# Designing a minibinder for glutathione reductase

How does a small protein grip a surface where carboxylates lie beside aromatic and aliphatic side chains? Acidic groups give up their water reluctantly, while nonpolar groups need a close fit to be buried. This site on bacterial glutathione reductase poses both problems for an 85-residue helical minibinder. Every structure and binding effect described here is computed, not measured.

Target sequence: MDELFREVQLFLAAPSEHRDEFDASDALIWVDWGDEDESVLSYLNDILPETAQIDYECTDSETERGFDILLKKDGEAHVIPYATDAADRDTTLKAAQEYLAPAYEIRWYMGSLGSDTLAFAALPTDNWQKLEREFGAEQVTYYFAPIHADSQMFEMDVDEVFDLLEQRKQ

Starting binder: GLSPEEFEEQRAKLLPRARELVQEYKAIKERAAREIGDHQAFQRFMRRVQAEIARQLKREFPALAPDDVQMGKDYDLVLYAIYGQ

In silico complex, binder last:
């Protein structure tokens, strides 16, 4: 509950000093490039309270992908709209964000940019607003990037990752 | 600070050493993947391994600050830990 918020708050107060401890904290889920899409949802549920967990189901499909993932909310089911038969963690994360809105926000932890594994935090929207009031929206979004329909995370190639890393040093 | 010659000598030593540590990191990762069943516990352990390697590189090469060293794409795991802090 408040433990994950406090971990993020502690990190934002002094990122350089707290980074090693925060990277190993319970506030983050780590998703590697080889993780299946349903694993992303399972990991997110590890940091969400039971009442907010994503209700999902994998179903067999005749497509080349072999299965679909259904997100079930308020008596309705929505298929995650994958464009190809390959794993697509960006589309999964965007669908999860839509599912959790407006009560919760998933944000990309930018300390994981350039790693072989990307990390994400999920907190109540009110908690992100409190952090932005305390540290400024620029500081918070610098370290915890919101996920939008046009976000690129796992889709970025190596050159794009290094270009972004260089841009962020400025 | 280092002279240009001293800087290049230190950098020439850093790259092979970092590659050794990347190989050790990969070996630790392979073993930990078999021994730690929970994926998130495994990832948190590996983040501590990366932090220890970064600290060791800073101890062995204290004259090389992150801004003094341009690293190639081969350093994304171990060497990025130095420059991502």

Each candidate is made from the parent, the best design so far, and compared with it. Residues belong to the binder unless marked as the target's.

## Helix 2 and the acidic surface

What happens when R44V and R48H in helix 2 join L77M and Y80W in helix 3?

Prediction: The candidate underperforms badly in silico, with no dependable placement on the target. In the parent, both arginines rest against target A24, and R44 forms a salt bridge with target D26. Valine cannot supply that charge, a plausible cost, though any of the mutations could contribute.

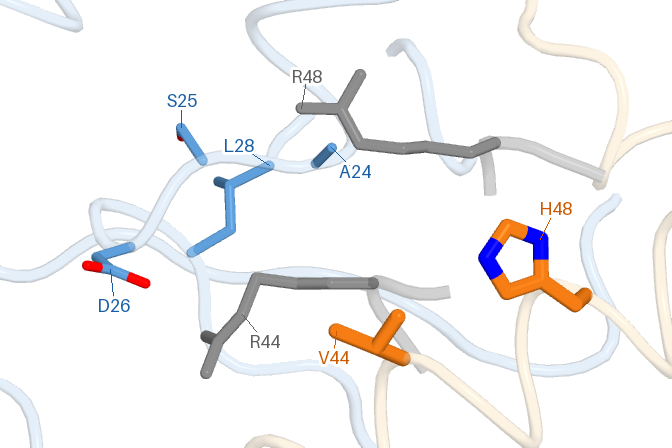
R44V and R48H near target A24 and D26, with old side chains gray, new ones orange and target residues blue. Here and below, any dashes link polar atoms that lie close in one sampled model; the discussion ignores those that don't recur across predictions.

How does the combination Q40R, Q43K, M71K and Y75F fare?

Prediction: It is expected to hurt greatly, leaving the binding mode unresolved. In the parent, Q40 hydrogen-bonds to the backbone of target W30, Q43 lies against that tryptophan, and Y75 meets target F162. Adding positive charge near an acidic surface does not guarantee a gain.

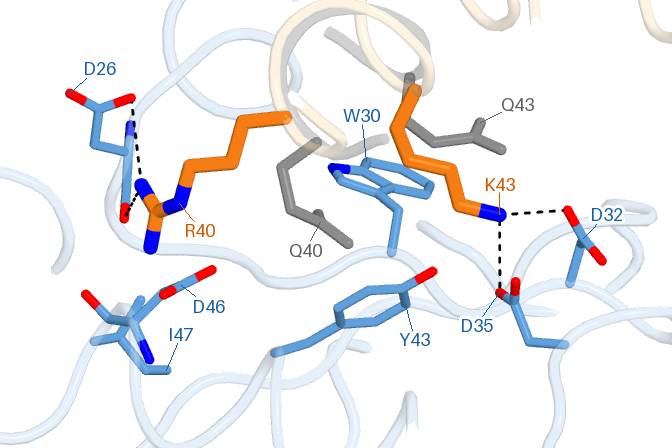
Q43K and Q40R near target D26, W30 and D46.

What about Q40D alone?

Prediction: This candidate heavily underperforms in silico and has no reliable pose. Glutamine reaches target I29 and the backbone of target W30. Aspartate is shorter, cannot donate a side-chain hydrogen bond, and is probably repelled by nearby target acids.

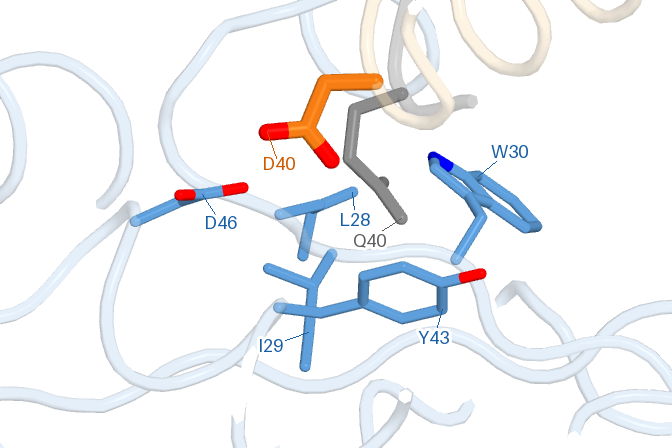
Q40D laid onto the parent's pose, near target I29, W30 and D46.

And Q43M alone?

Prediction: Methionine is expected to hurt severely, and the binder finds no clear placement. A greasy side chain might seem suited to replace glutamine against target W30, but target D32 and D35 are also close. The position may prefer a polar group.

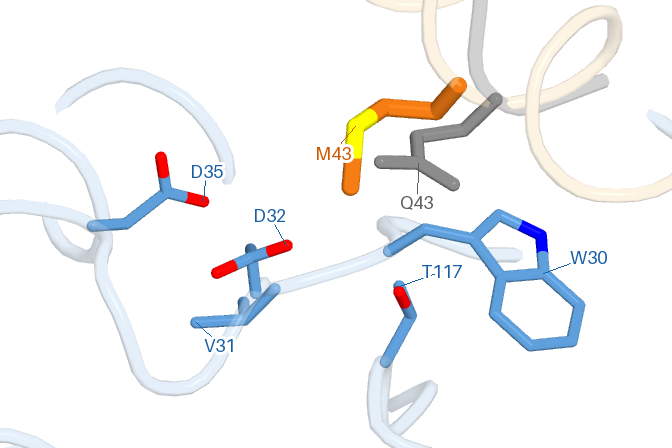
Q43M near target W30, D32 and D35.

## Helix 3 and the hydrophobic patch

What does V78T do in helix 3?

Prediction: It outperforms the parent in silico and is carried forward. Valine has no consistent contact, whereas threonine settles against target V161 and F162. Elsewhere, R47 gains a salt bridge to target D116, D68 gains one to target K169, and H39 hydrogen-bonds to target Y43. Since valine and threonine are similar in size, the benefit may come from subtly reseating the binder.

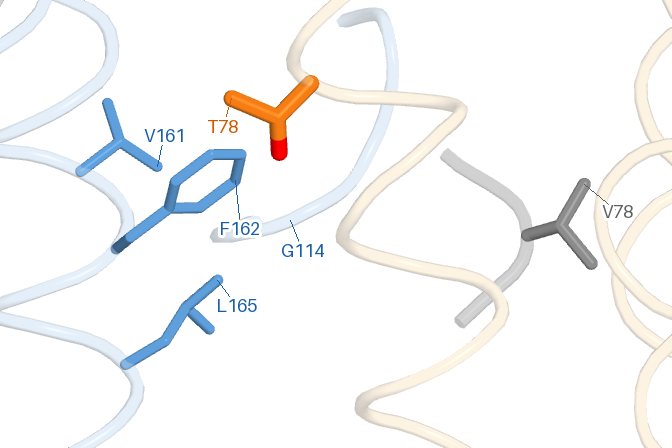
V78T near target V161 and F162, with the old binder laid onto the new pose.

What follows from I82E, near the end of that helix?

Prediction: The mutation is expected to hurt a great deal. Isoleucine nestles against target W33, D157 and V158, while glutamate holds no lasting contact. The binder shifts, separating Y25 from target D116 and K29 from target D32. A carboxylate probably fits poorly among nonpolar groups and another acid.

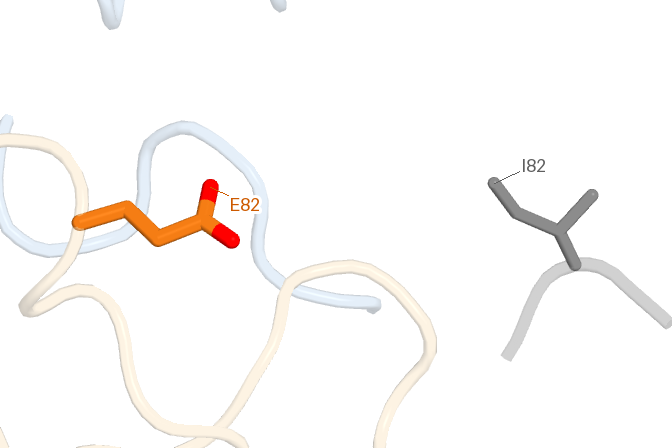
I82E, with the old binder laid onto the new pose.

How do A51E, D67E, L77F and A81I behave together?

Prediction: They underperform by a wide margin in silico, yielding no trustworthy complex. A51 sits against target D20, where glutamate could be repelled. A81 touches target W33 and D116, and L77 skims the loop at target G114 to D116, so larger residues could crowd both spots. These explanations cannot be separated.

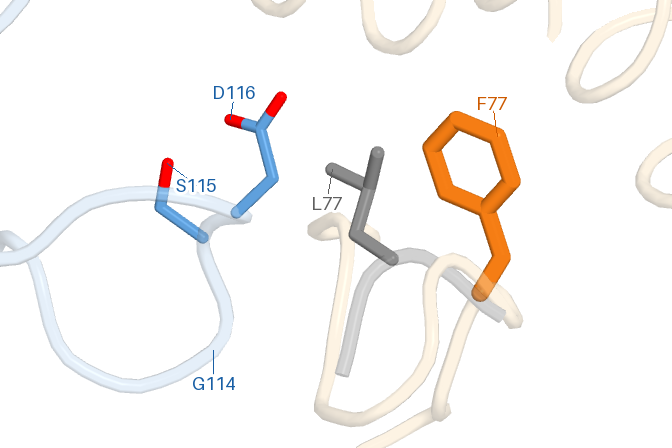
L77F laid onto the parent's pose, beside target G114, S115 and D116.

What about Y25N in helix 1 with D67L, Q70W and A81W?

Prediction: The set is expected to hurt substantially. N25 lacks the tyrosine's hydrogen bond to target D116. The binder moves, and position 81 leaves target W33 and D116 for target L165, while W70 only grazes the surface and L67 stays unengaged. The bulky tryptophan at 81 may help force this rearrangement.

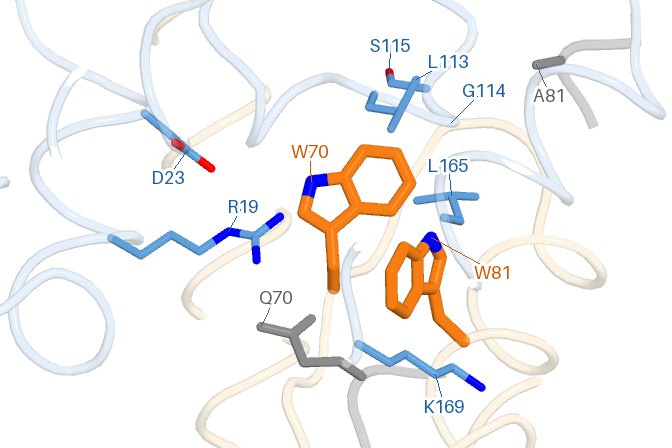
A81W and Q70W near target R19, S115 and L165, with the old binder laid onto the new pose.

## The loops around target D26 and D116

What happens when Q40R is paired with D74S?

Prediction: The pair outperforms in silico and becomes the parent. Q40 has only glancing contacts by this stage, but R40 lies along target D26 and D46, forming a salt bridge and a backbone hydrogen bond with the former. S74 keeps the aspartate's contact with target G114 and adds a hydrogen bond to its backbone. Both changes plausibly suit an acidic site, though neither is tested alone. Q40R's earlier poor showing may reflect its companions or its parent.

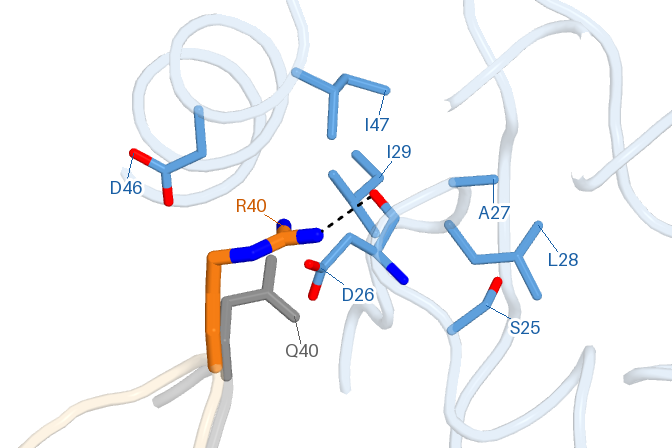
Q40R near target D26, L28 and D46.

What is the effect of K29M with R40K?

Prediction: A large drop follows, as the candidate underperforms in silico with no settled pose. Methionine cannot maintain K29's salt bridges to target D32 and D116. Lysine preserves the charge at 40 but lacks arginine's broad hydrogen-bonding head. Either change could matter.

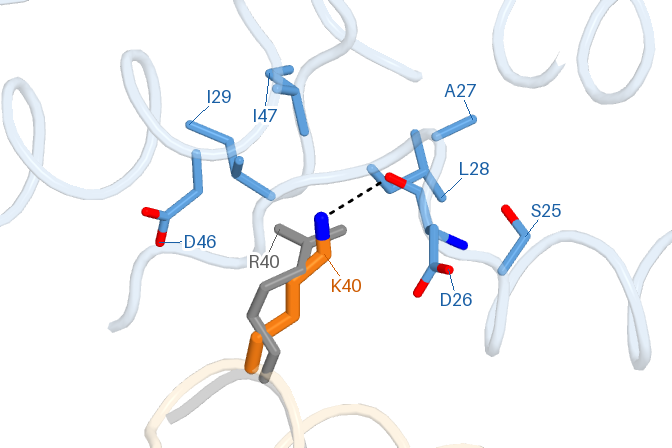
R40K near target D26 and D46.

How does helix 3 respond to L77P?

Prediction: Proline is expected to hurt. Leucine leans on target S115 and D116, whereas proline just brushes target V158 in a shifted pose. Hydrogen bonds from Q50 to target D116 and from S74 to target G114 disappear. Lacking a backbone NH, proline probably distorts the helix.

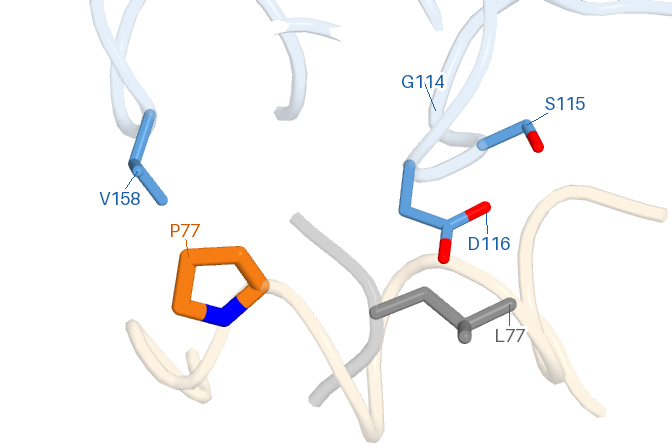
L77P near target S115, D116 and V158.

What do A41E, Q43H, K58Q and A81G do together?

Prediction: They are expected to help, and all four carry forward. H43 still lies against target W30, offering a ring that remains polar, unlike methionine. G81 has fainter contact with target W33 and D116 than alanine does, and positions 41 and 58 stay off the interface. R40 gains a hydrogen bond to the backbone of target D46 and M71 reaches target L165, although some helix 3 contacts lapse. No single mutation can be credited.

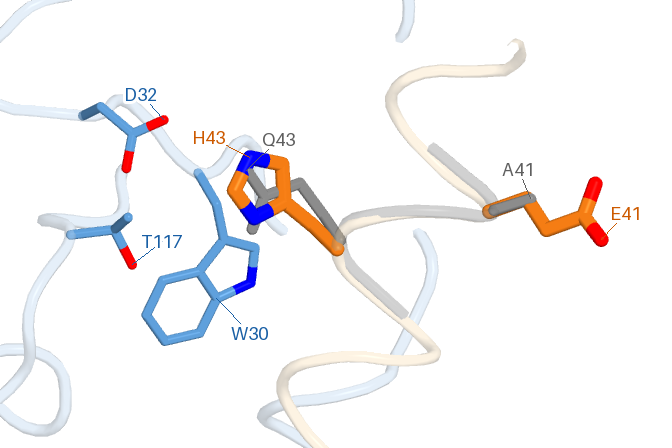
Q43H and A41E, with target W30, D32 and T117.

## Helices 1 and 2 beside target D32 and D26

What comes of Q23R and A33R in helix 1?

Prediction: The candidate underperforms sharply in silico. Neither original residue holds a target contact, and R33 adds a salt bridge to target D32 while R23 stays unengaged. However, R40 loses target D46 and R47 loses its hydrogen bond to target T117. The new ion pair may come at the expense of better ones' geometry.

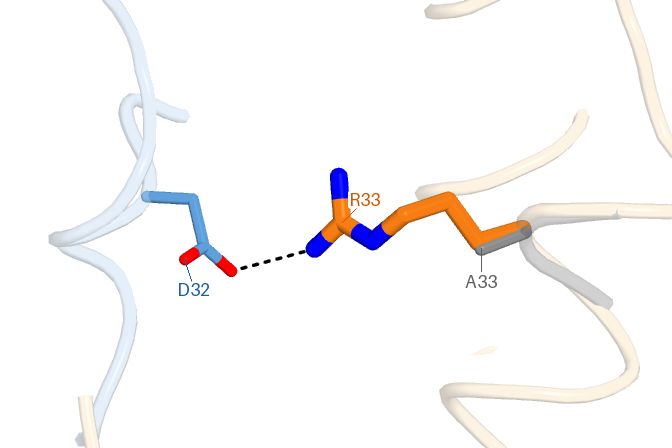
A33R beside target D32.

How do H39Y, R40Y, R44Q and Y80F fare?

Prediction: They are expected to hurt considerably, with no credible docking arrangement. Both salt bridges to target D26 depend on the replaced arginines, a likely cost. H39's hydrogen bond to the backbone of target W30 and Y80's contact with target D116 are also at stake.

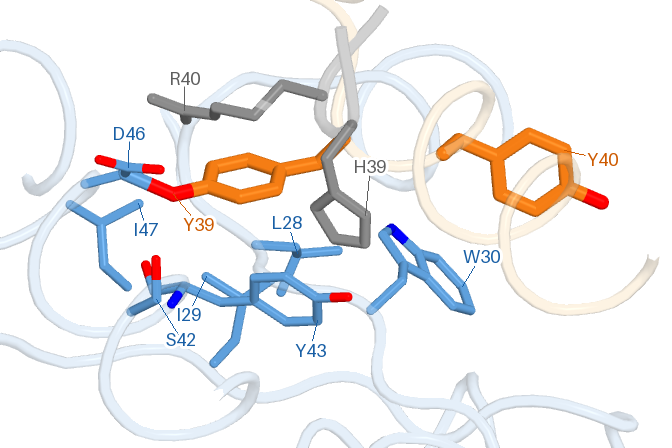
H39Y and R40Y near target W30, Y43 and D46.

What about R44E by itself?

Prediction: The reversal underperforms drastically in silico, and the pose becomes uncertain. Arginine touches target A24 and pairs with target D26, where glutamate would face a like charge. This isolated mutation supports the inference that position 44 should be positive.

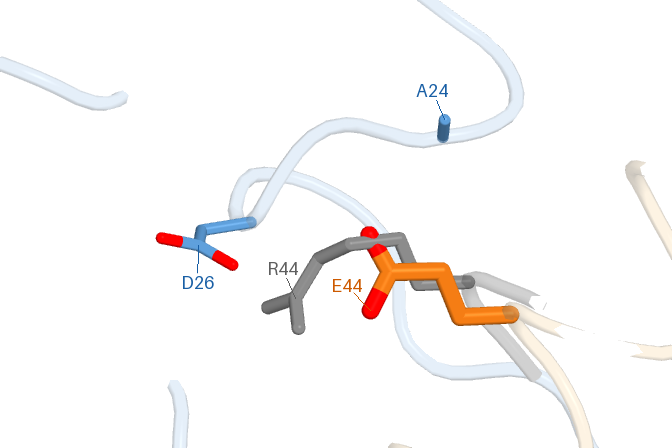
R44E beside target A24 and D26.

## The end of helix 3 and the flanks of helix 2

What happens with L79D and I82V?

Prediction: The pair is expected to hurt. Both original residues cover target V158. D79 loses that contact, V82 merely grazes target D116, and the shifted binder breaks R47's links to target D116 and T117. Adding charge while trimming nonpolar bulk probably loosens this end.

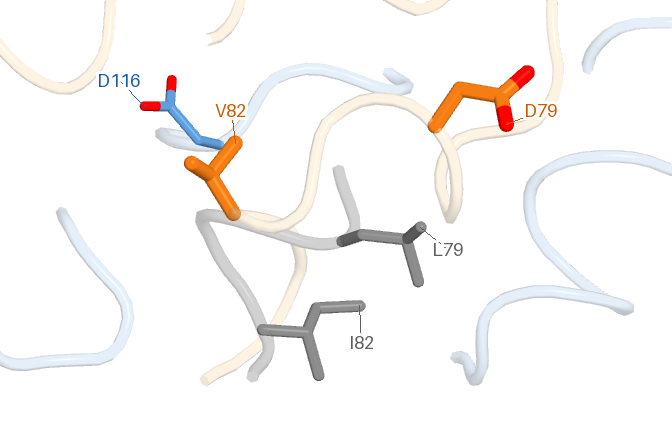
I82V and L79D, with target D116 and the old binder laid onto the new pose.

How do R40W and A51Y work out?

Prediction: They greatly underperform in silico, without a well-defined complex. Tryptophan cannot reproduce R40's salt bridge to target D26, and tyrosine may be too large where A51 meets target D20. The blame could lie with either.

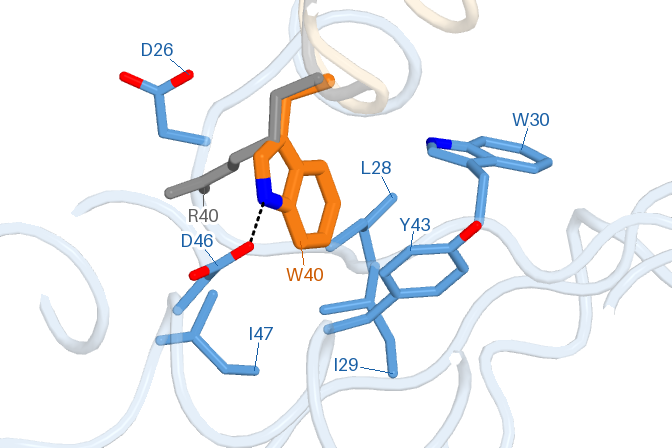
R40W near target D26, Y43 and D46.

What does I82F do?

Prediction: It performs about level with the parent in silico and is not adopted. Phenylalanine retains isoleucine's contacts with target W33, D157 and V158, and extends to target M156 and V161. Meanwhile, M71 and S74 lose target F162, which may offset the gain.

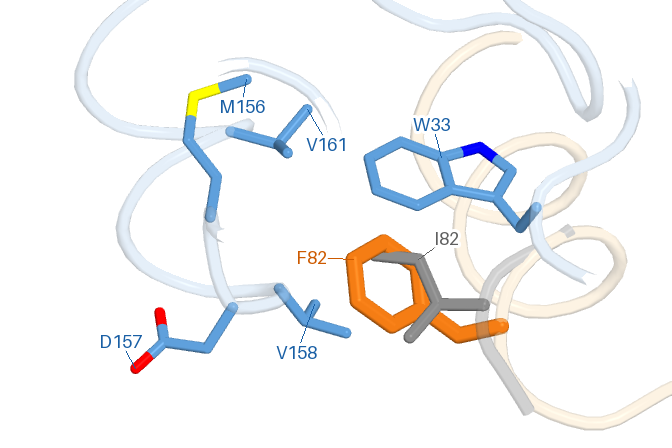
I82F among target W33, M156, D157, V158 and V161.

## What the target wants

The best design carries Q40R, A41E, Q43H, K58Q, D74S, V78T and A81G. It far outperforms the starting binder in silico, and its interface is modelled with confidence.

Final binder: GLSPEEFEEQRAKLLPRARELVQEYKAIKERAAREIGDHREFHRFMRRVQAEIARQLQREFPALAPDDVQMGKSYDLTLYGIYGQ

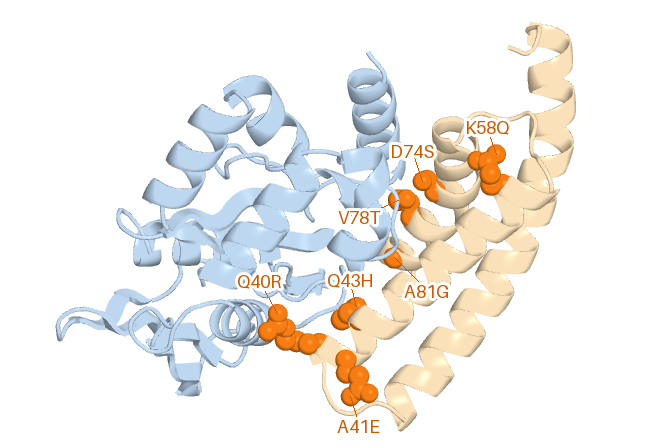
The final complex, with the target pale blue, the binder pale orange and side chains changed from the start as orange spheres.

The predictions favor well-placed positive groups facing the target's acids: R40 and R44 at target D26, K29 at target D32 and D116, R47 at target D116, and R55 at target D20. Polar residues complete this face, with Y25 and Q50 hydrogen-bonding to target D116, S74 to target G114 and H39 to target W30. Histidine or glutamine suits position 43.

On helix 3, they favor M71, Y75 and T78 against target F162, and nonpolar coverage of target V158 by L79 and by isoleucine or phenylalanine at 82. Small residues appear preferable at 51 and 81, although that evidence comes from combined mutations.

The clearest things to avoid are acids at 40, 44 and 82, methionine at 43, and proline at 77. An added contact is expected to help only if the rest of the interface stays well seated.